The target is a fibronectin type-III domain-containing protein from Streptomyces: MTVSWDPKDPGDTVTTGYREGGCSGPSTADGPCFVRASGPLLTGNSFTFRSAPGRTVYFRVYAENAAHQKTGSAILTITT

The starting binder is an antibody Fv, numbered sequentially along each chain: VH: QITLKESGPTLVKPTQTLTLTCTFSGFSLDYDDDEVSWIRQPPGKALEWLASIWDGDNKAYNPSLKSRLTVTKDTSKNQVVLTMTNMDPVDTATYYCARQGFDGEVYWGQGTLVTVSS VL: DIQMTQSPSSLSTSVGDRVTITCRASQDIQKFLAWYQQKPGKAPKLLIYDAKYLASGVASRFSGSGSGTDFTFTISSLQPEDVATYFCQQGFDLPLTFGQGTKLEIK

Predicted starting complex, target first:
């Protein structure tokens, strides 16, 4: 399945890419969130992954800068 | 219920290759939204991350140990395998596997102590 | 590599006391810090994620605070079942790194 997010603003010169992640619920207050720090940096604005059928995924994408600082998106609820 | 269990030898001689297996119950390794990591803890010392794998081709290694480590996923057996070459007494540690996924939840195995001595 | 320095290395105190443990990162890690509890012979258990949020099913006497480089873990009223080693872990950048741990005992 593929999720996508808005491209960075045209004037944004600090975002170098994105990292995928997810949470245990629709809000960060509902349980833990995970960011995948171990993979290659995503340079596009979409992510394709395989998930078990009938799962609810609370997807989050993080914009990352050259200092590896990360800003998380709103959580996207996906039913697979 | 997600559970993880490490298995492999408990005693290894210097220079030998260690192979550890992490076996999973309660979820399938066929999917990319789960990440499995190997972490070790020498007696009385901090935990040290070794390697992670989430897709058969997507892996990351601790740079200080990368030349000695290989991590693979066997989805048919629901297992992740760590291989570490050229073992030394300083590699004596409890070795853990751990899982984290897009559900944000973290599960650890019980760990297995590996002693490296002549 | 990001070094995580915990203080104190061990602590002995009484049931009902407030316990405070600190963790300092060698560089800015934003809020990407977790606190774990580990009892002897057991797997680590996640207590706190993103510096301040309780993991599911974790007692409210546990709390965390901080951002950037300085982080604090607190047990508001120590219970007998809280005897364990506690450690922080940064999830900001690779390699993932852990504090040395704080061994908590009851006198």
């Amino acid at each position: 399945m593929t999720v996508s997010w808005d491209p960075k603003d045209p004037g944004d010169t600090v975002t170098t890419g994105y990292r995928e992640g997810g949470c245990s619920g629709p809000s960060t207050a509902d349980g833990p969130c995970f960011v995948r720090a171990s993979g290659p940096l995503l340079t596009g604005n979409s992510f394709t992954f395989r998930s078990a059928p009938g799962r609810t995924v609370y997807f989050r994408v993080y914009a990352e800068n050259a200092a590896h600082q990360k800003t998380g998106s709103a959580i996207l609820t996906i039913t697979t | 219920q997600i559970t993880l269990k490490e298995s492999g030898p408990t005693l290894v001689k210097p220079t030998q290759t260690l192979t550890l297996t992490c076996t999973f119950s309660g979820f399938s390794l066929d999917y990319d939204d789960d990440e499995v990591s190997w972490i070790r803890q020498p007696p009385g010392k901090a935990l040290e991350w070794l390697a992670s794998i989430w897709d058969g081709d997507n892996k990351a290694y601790n740079p200080s140990l990368k030349s000695r480590l290989t991590v693979t996923k066997d989805t048919s057996k629901n297992q992740v395998v760590l291989t570490m070459t050229n073992m030394d007494p300083v590699d004596t540690a409890t070795y853990y596997c751990a899982r984290q996924g897009f559900d944000g939840e973290v599960y650890w195995g019980q760990g297995t102590l590996v002693t490296v001595s002549s | 590599d990001i070094q995580m320095t915990q203080s104190p290395s061990s602590l002995s105190t009484s049931v009902g006391d407030r316990v405070t443990i600190t963790c300092r990162a060698s560089q800015d890690i934003q809020k990407f810090l977790a606190w774990y509890q580990q009892k002897p012979g057991k797997a680590p258990k996640l207590l706190i994620y993103d510096a301040k949020y309780l993991a599911s099913g974790v007692a409210s006497r546990f709390s965390g605070s901080g951002s950037g480089t300085d982080f604090t873990f607190t047990i508001s009223s120590l219970q007998p079942e809280d005897v364990a080693t506690y450690f922080c872990q940064q999830g900001f950048d690779l390699p993932l790194t852990f504090g040395q741990g704080t061994k908590l005992e009851i006198k």

On the target, the site combines the nonpolar side chains of Phe34, Phe47, Phe49, Val57 and Phe59 with the positive charges of Arg36, Arg50 and Arg55. The heavy chain covers these, while the light chain reaches target Pro32 and the stretch from His68 to Lys70. All structures and effects on binding here come from computation, not experiment. Each candidate is compared with the baseline, the best design so far.

## Heavy-chain E35R

What happens when heavy-chain E35R reverses a charge in CDR-H1? Predicted binding is weaker, and the edit is dropped. The glutamate forms a salt bridge with target Arg36 and a hydrogen bond to target Ser38. Arginine pairs with target Glu20 instead, but puts a positive charge beside Arg36, which probably costs more than the new pairing returns.

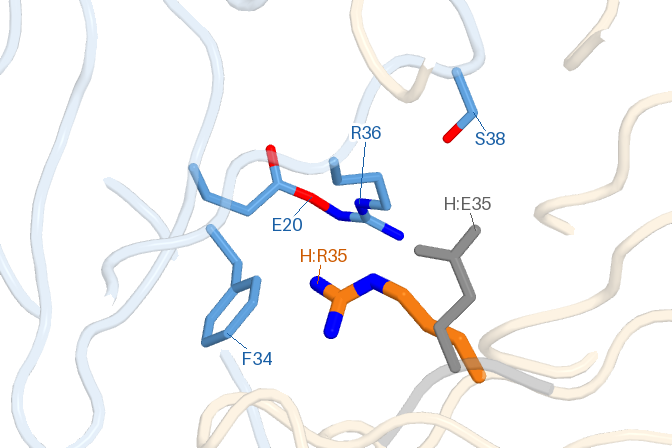
Heavy-chain E35R, with the old side chain gray, the new one orange, and target Glu20, Arg36 and Ser38 blue. The close-ups each come from a single predicted structure, whose polar contacts are dashed; only those that persist from model to model count as bonds in the text.

## Heavy-chain E35D

What if heavy-chain E35D keeps the charge and shortens the side chain? The modelled interface improves, making this the baseline. Aspartate retains the bonds to target Arg36 and Ser38 and also rests against target Phe34. The shorter acid seems to fit more snugly.

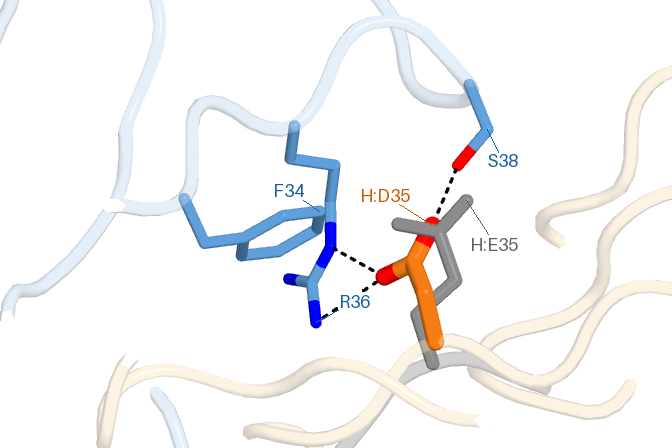
Heavy-chain E35D beside target Phe34, Arg36 and Ser38.

## Heavy-chain D33L + light-chain L94Y

How does heavy-chain D33L + light-chain L94Y fare? This candidate is expected to be a stronger binder, and both edits join the baseline. Heavy-chain Leu33 gives up a salt bridge to target Arg55 and a hydrogen bond to target Ser51, but offers a nonpolar surface to target Phe49. Nearby, heavy-chain Asp30 picks up contacts with Ser51 and Arg55. Light-chain Tyr94 covers target Ala37 and Ser38, where the previous baseline's leucine meets only Ala37. Either edit could account for the gain.

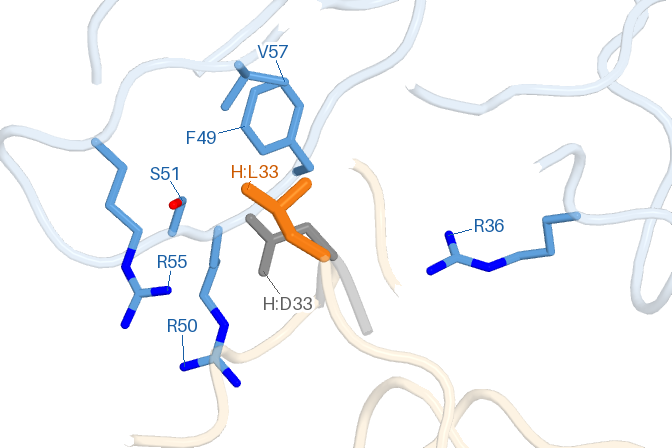
Heavy-chain D33L among target Phe49, Ser51 and Arg55.

## Heavy-chain D34Y + light-chain Y49I

Does heavy-chain D34Y + light-chain Y49I help? It scores below the baseline. Heavy-chain Tyr34 gains a hydrogen bond from its backbone to target Arg36. Light-chain Ile49 still touches target Pro32 but loses the tyrosine's packing and hydrogen bond with target Gly31. That loss may matter, though the two edits cannot be separated.

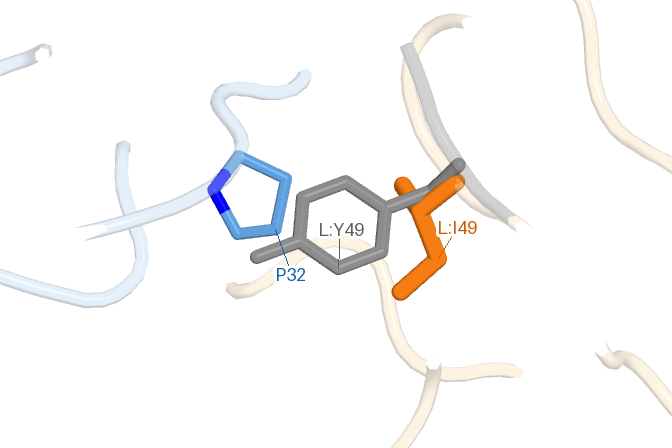
Light-chain Y49I near target Pro32, with the old binder laid onto the new pose.

## Heavy-chain D34A

What does trimming a side chain with heavy-chain D34A do? Predicted binding is much weaker. Both residues only graze target Arg36, so direct contacts do not explain it. Heavy-chain Asp30 loses contacts with target Ser51, Ala52 and Arg55, as it does in the candidate carrying D34Y, suggesting that heavy-chain Asp34 helps shape its loop.

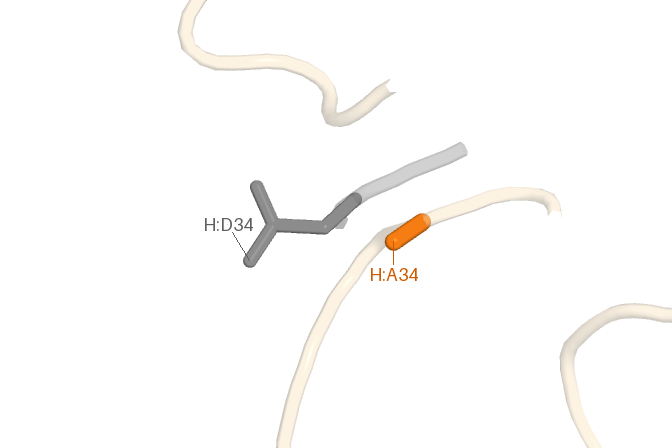
Heavy-chain D34A, with no target residue close enough to draw.

## Heavy-chain F102N + light-chain F32D

What comes of making two aromatic positions polar with heavy-chain F102N + light-chain F32D? The modelled interface deteriorates sharply. Heavy-chain Phe102 nestles among target Phe34, Phe47, Val57 and Phe59, whereas asparagine meets only target Gly22. The light-chain edit forfeits packing against target Val35, Tyr62 and Lys70. Lost nonpolar contact at either position is a likely cause.

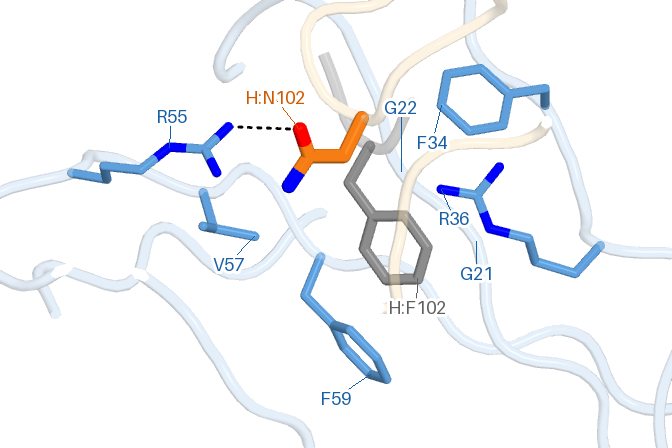
Heavy-chain F102N with target Gly22, Phe34, Val57 and Phe59.

## Light-chain Q30Y

Is there anything to gain from light-chain Q30Y? The edit is predicted to be very harmful. Glutamine lies along target Gln69 and Lys70 and hydrogen-bonds to the Lys70 backbone, while tyrosine hardly engages either. Some heavy-chain contacts change too, so the cause may not be local.

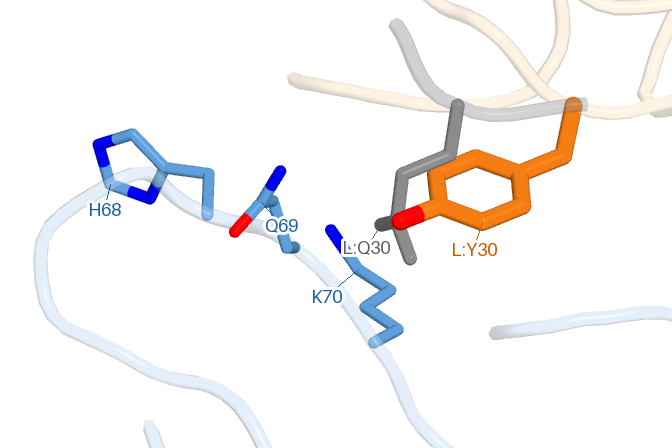
Light-chain Q30Y beside target His68, Gln69 and Lys70.

## Light-chain Q30D

How about a small acid there, light-chain Q30D? It is predicted to be harmless, with no clear gain, and the baseline stays. Aspartate also loses the glutamine's packing and hydrogen bond, only brushing target Lys70. Those losses alone therefore seem insufficient to explain the tyrosine result.

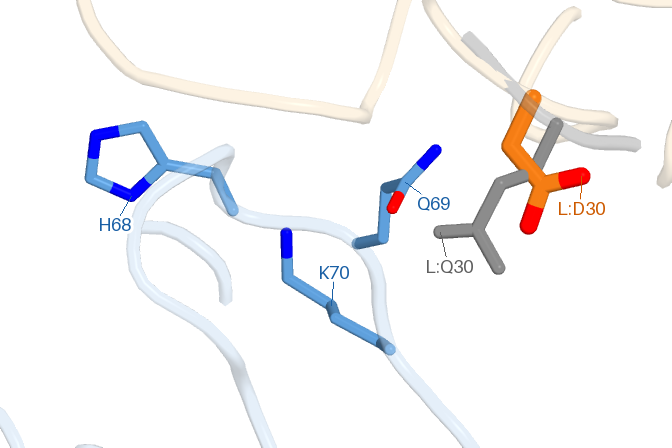
Light-chain Q30D with target His68, Gln69 and Lys70.

## Heavy-chain D35E + light-chain Y94L

What if heavy-chain D35E + light-chain Y94L restores two starting residues? The candidate is expected to be a weaker binder. Heavy-chain Glu35 keeps its contacts with target Phe34 and Arg36 and adds a hydrogen bond to target Ser38, while light-chain Leu94 loses target Ala37. This supports the baseline's pair without showing which member matters more.

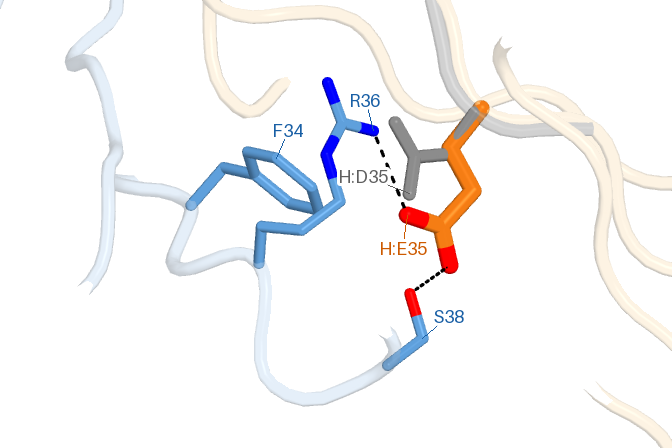
Heavy-chain D35E near target Phe34, Arg36 and Ser38.

## Heavy-chain D32E + D103G

Where does heavy-chain D32E + D103G land? It scores below the baseline. Heavy-chain Glu32 loses contact with target Phe49 and a backbone-to-backbone hydrogen bond with target Arg50. Heavy-chain Gly103 loses a similar bond with target Ser24, perhaps because glycine loosens the loop. Side-chain edits can thus disturb backbone pairing.

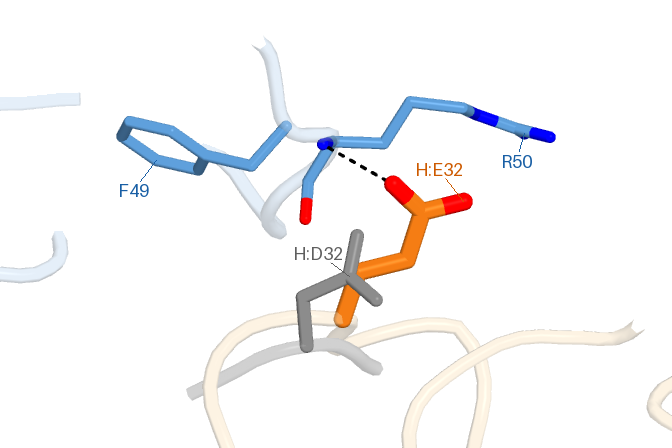
Heavy-chain D32E beside target Phe49 and Arg50.

## Heavy-chain D30T + F102Q

Does heavy-chain D30T + F102Q suit the site? Predicted binding is far weaker. Threonine gives up the salt bridge to target Arg55 and hydrogen bonds to target Ser51 and Ala52. Of the phenylalanine's many partners, glutamine keeps only target Val57. Both losses plausibly contribute.

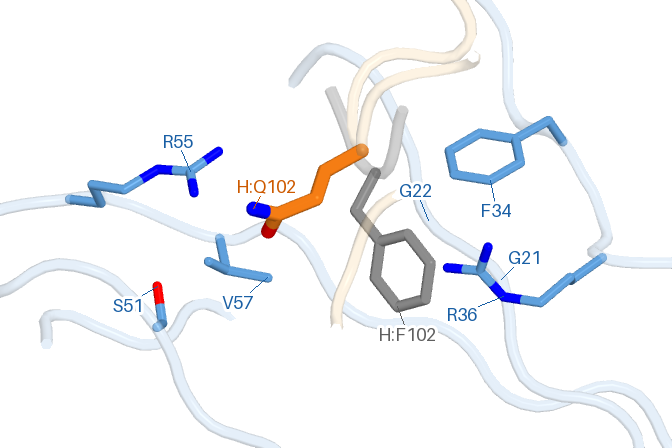
Heavy-chain F102Q among target Phe34, Arg36 and Val57.

## Heavy-chain F102Y + light-chain F92V

How does the interface respond to heavy-chain F102Y + light-chain F92V? In the model it deteriorates greatly. Tyrosine keeps much of the ring's packing and hydrogen-bonds to target Arg36, but no longer packs against that residue or target Phe34. Valine loses target His68 and Gln69. The fault could lie with a hydroxyl in a largely nonpolar pocket, the smaller light-chain residue, or both.

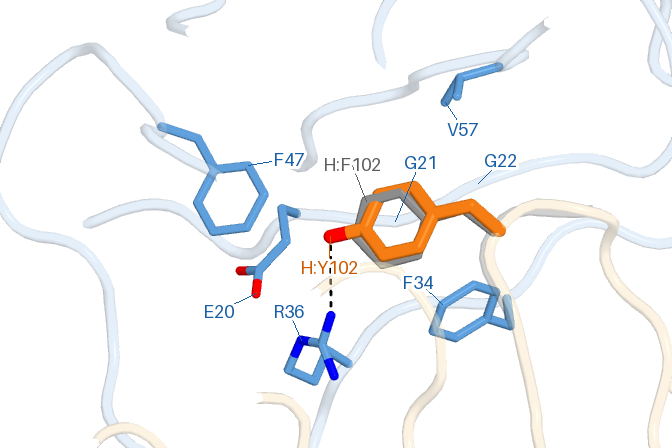
Heavy-chain F102Y with target Phe34, Arg36, Phe47 and Val57.

## Heavy-chain F102E + light-chain Y94T

What follows from heavy-chain F102E + light-chain Y94T? The candidate scores about level with the baseline, which is retained. Glutamate abandons most of the pocket but forms a salt bridge with target Arg55, while threonine keeps target Ser38 and loses Ala37. The binder also shifts on the target, so a different arrangement with a new charge pair may offset the lost packing.

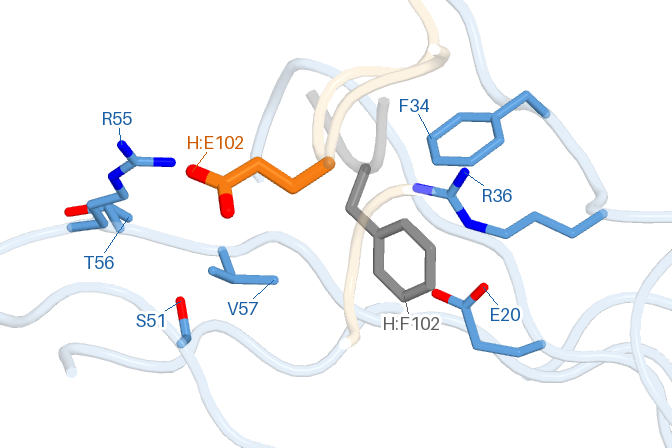
Heavy-chain F102E near target Arg36, Arg55 and Val57.

## Heavy-chain D55W + light-chain Y94S

Is heavy-chain D55W + light-chain Y94S a useful exchange? The pair is predicted to be harmful. Tryptophan trades a salt bridge with target Arg50 for a glancing contact with target Thr48, and serine does not reach target Ala37. Either loss could be responsible.

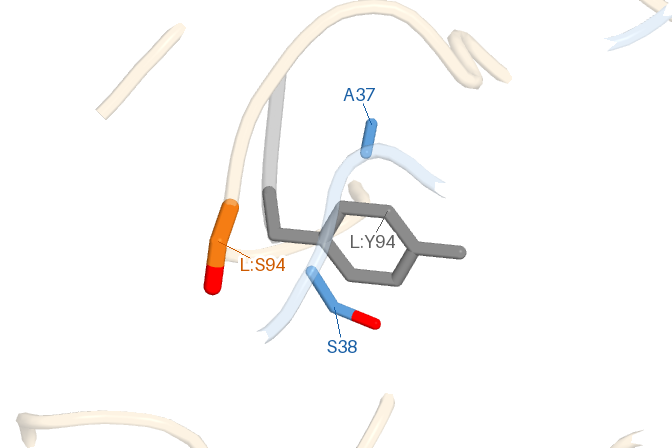
Light-chain Y94S beside target Ala37 and Ser38.

## Light-chain Q30E

What does light-chain Q30E, from amide to acid, change? It scores far below the baseline. Glutamate keeps the contact with target Gln69 and the hydrogen bond to the target Lys70 backbone, though it stops packing against Lys70. Farther away, heavy-chain Asp55 loses its salt bridge and heavy-chain Phe102 loses some packing. The local contacts do not explain so large a drop.

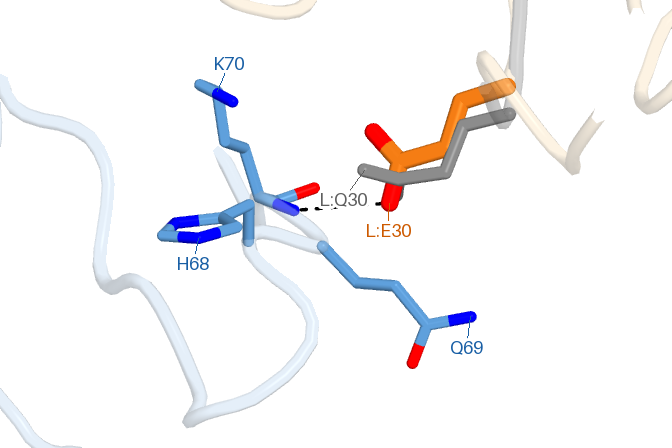
Light-chain Q30E alongside target His68, Gln69 and Lys70.

## The resulting design

The best design carries heavy-chain D33L + E35D and light-chain L94Y: VH: QITLKESGPTLVKPTQTLTLTCTFSGFSLDYDLDDVSWIRQPPGKALEWLASIWDGDNKAYNPSLKSRLTVTKDTSKNQVVLTMTNMDPVDTATYYCARQGFDGEVYWGQGTLVTVSS VL: DIQMTQSPSSLSTSVGDRVTITCRASQDIQKFLAWYQQKPGKAPKLLIYDAKYLASGVASRFSGSGSGTDFTFTISSLQPEDVATYFCQQGFDYPLTFGQGTKLEIK

Its interface is modelled with confidence, and it is expected to be a much stronger binder than the starting antibody.

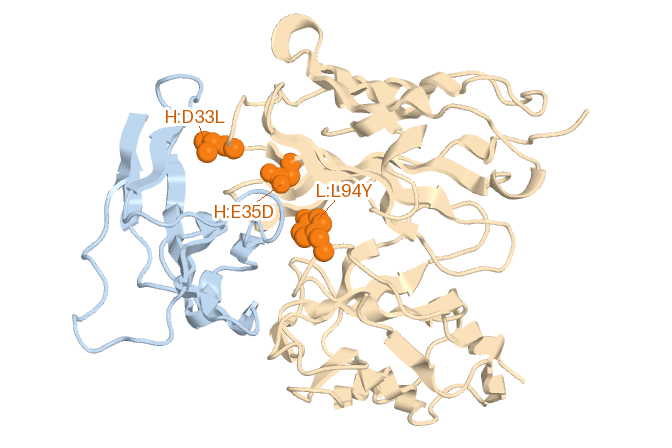
The final complex, with the target pale blue, the binder pale orange and the changed side chains as orange spheres.

The predictions favor acids facing the target's arginines: heavy-chain Asp35 at Arg36, Asp30 at Arg55 and Asp55 at Arg50, with only position 35 tested alone. They also favor nonpolar packing from heavy-chain Leu33 and Phe102, and aromatic rings at light-chain positions 32, 49, 92 and 94, although that evidence comes from paired edits. Glutamate at heavy-chain position 102 may be an alternative in a shifted pose.

The models favor keeping heavy-chain Asp34 despite its scant contact, and glutamine or aspartate at light-chain position 30. They argue against tyrosine or glutamate at that light-chain position, a positive charge beside target Arg36, and removing aromatic packing without a compensating interaction.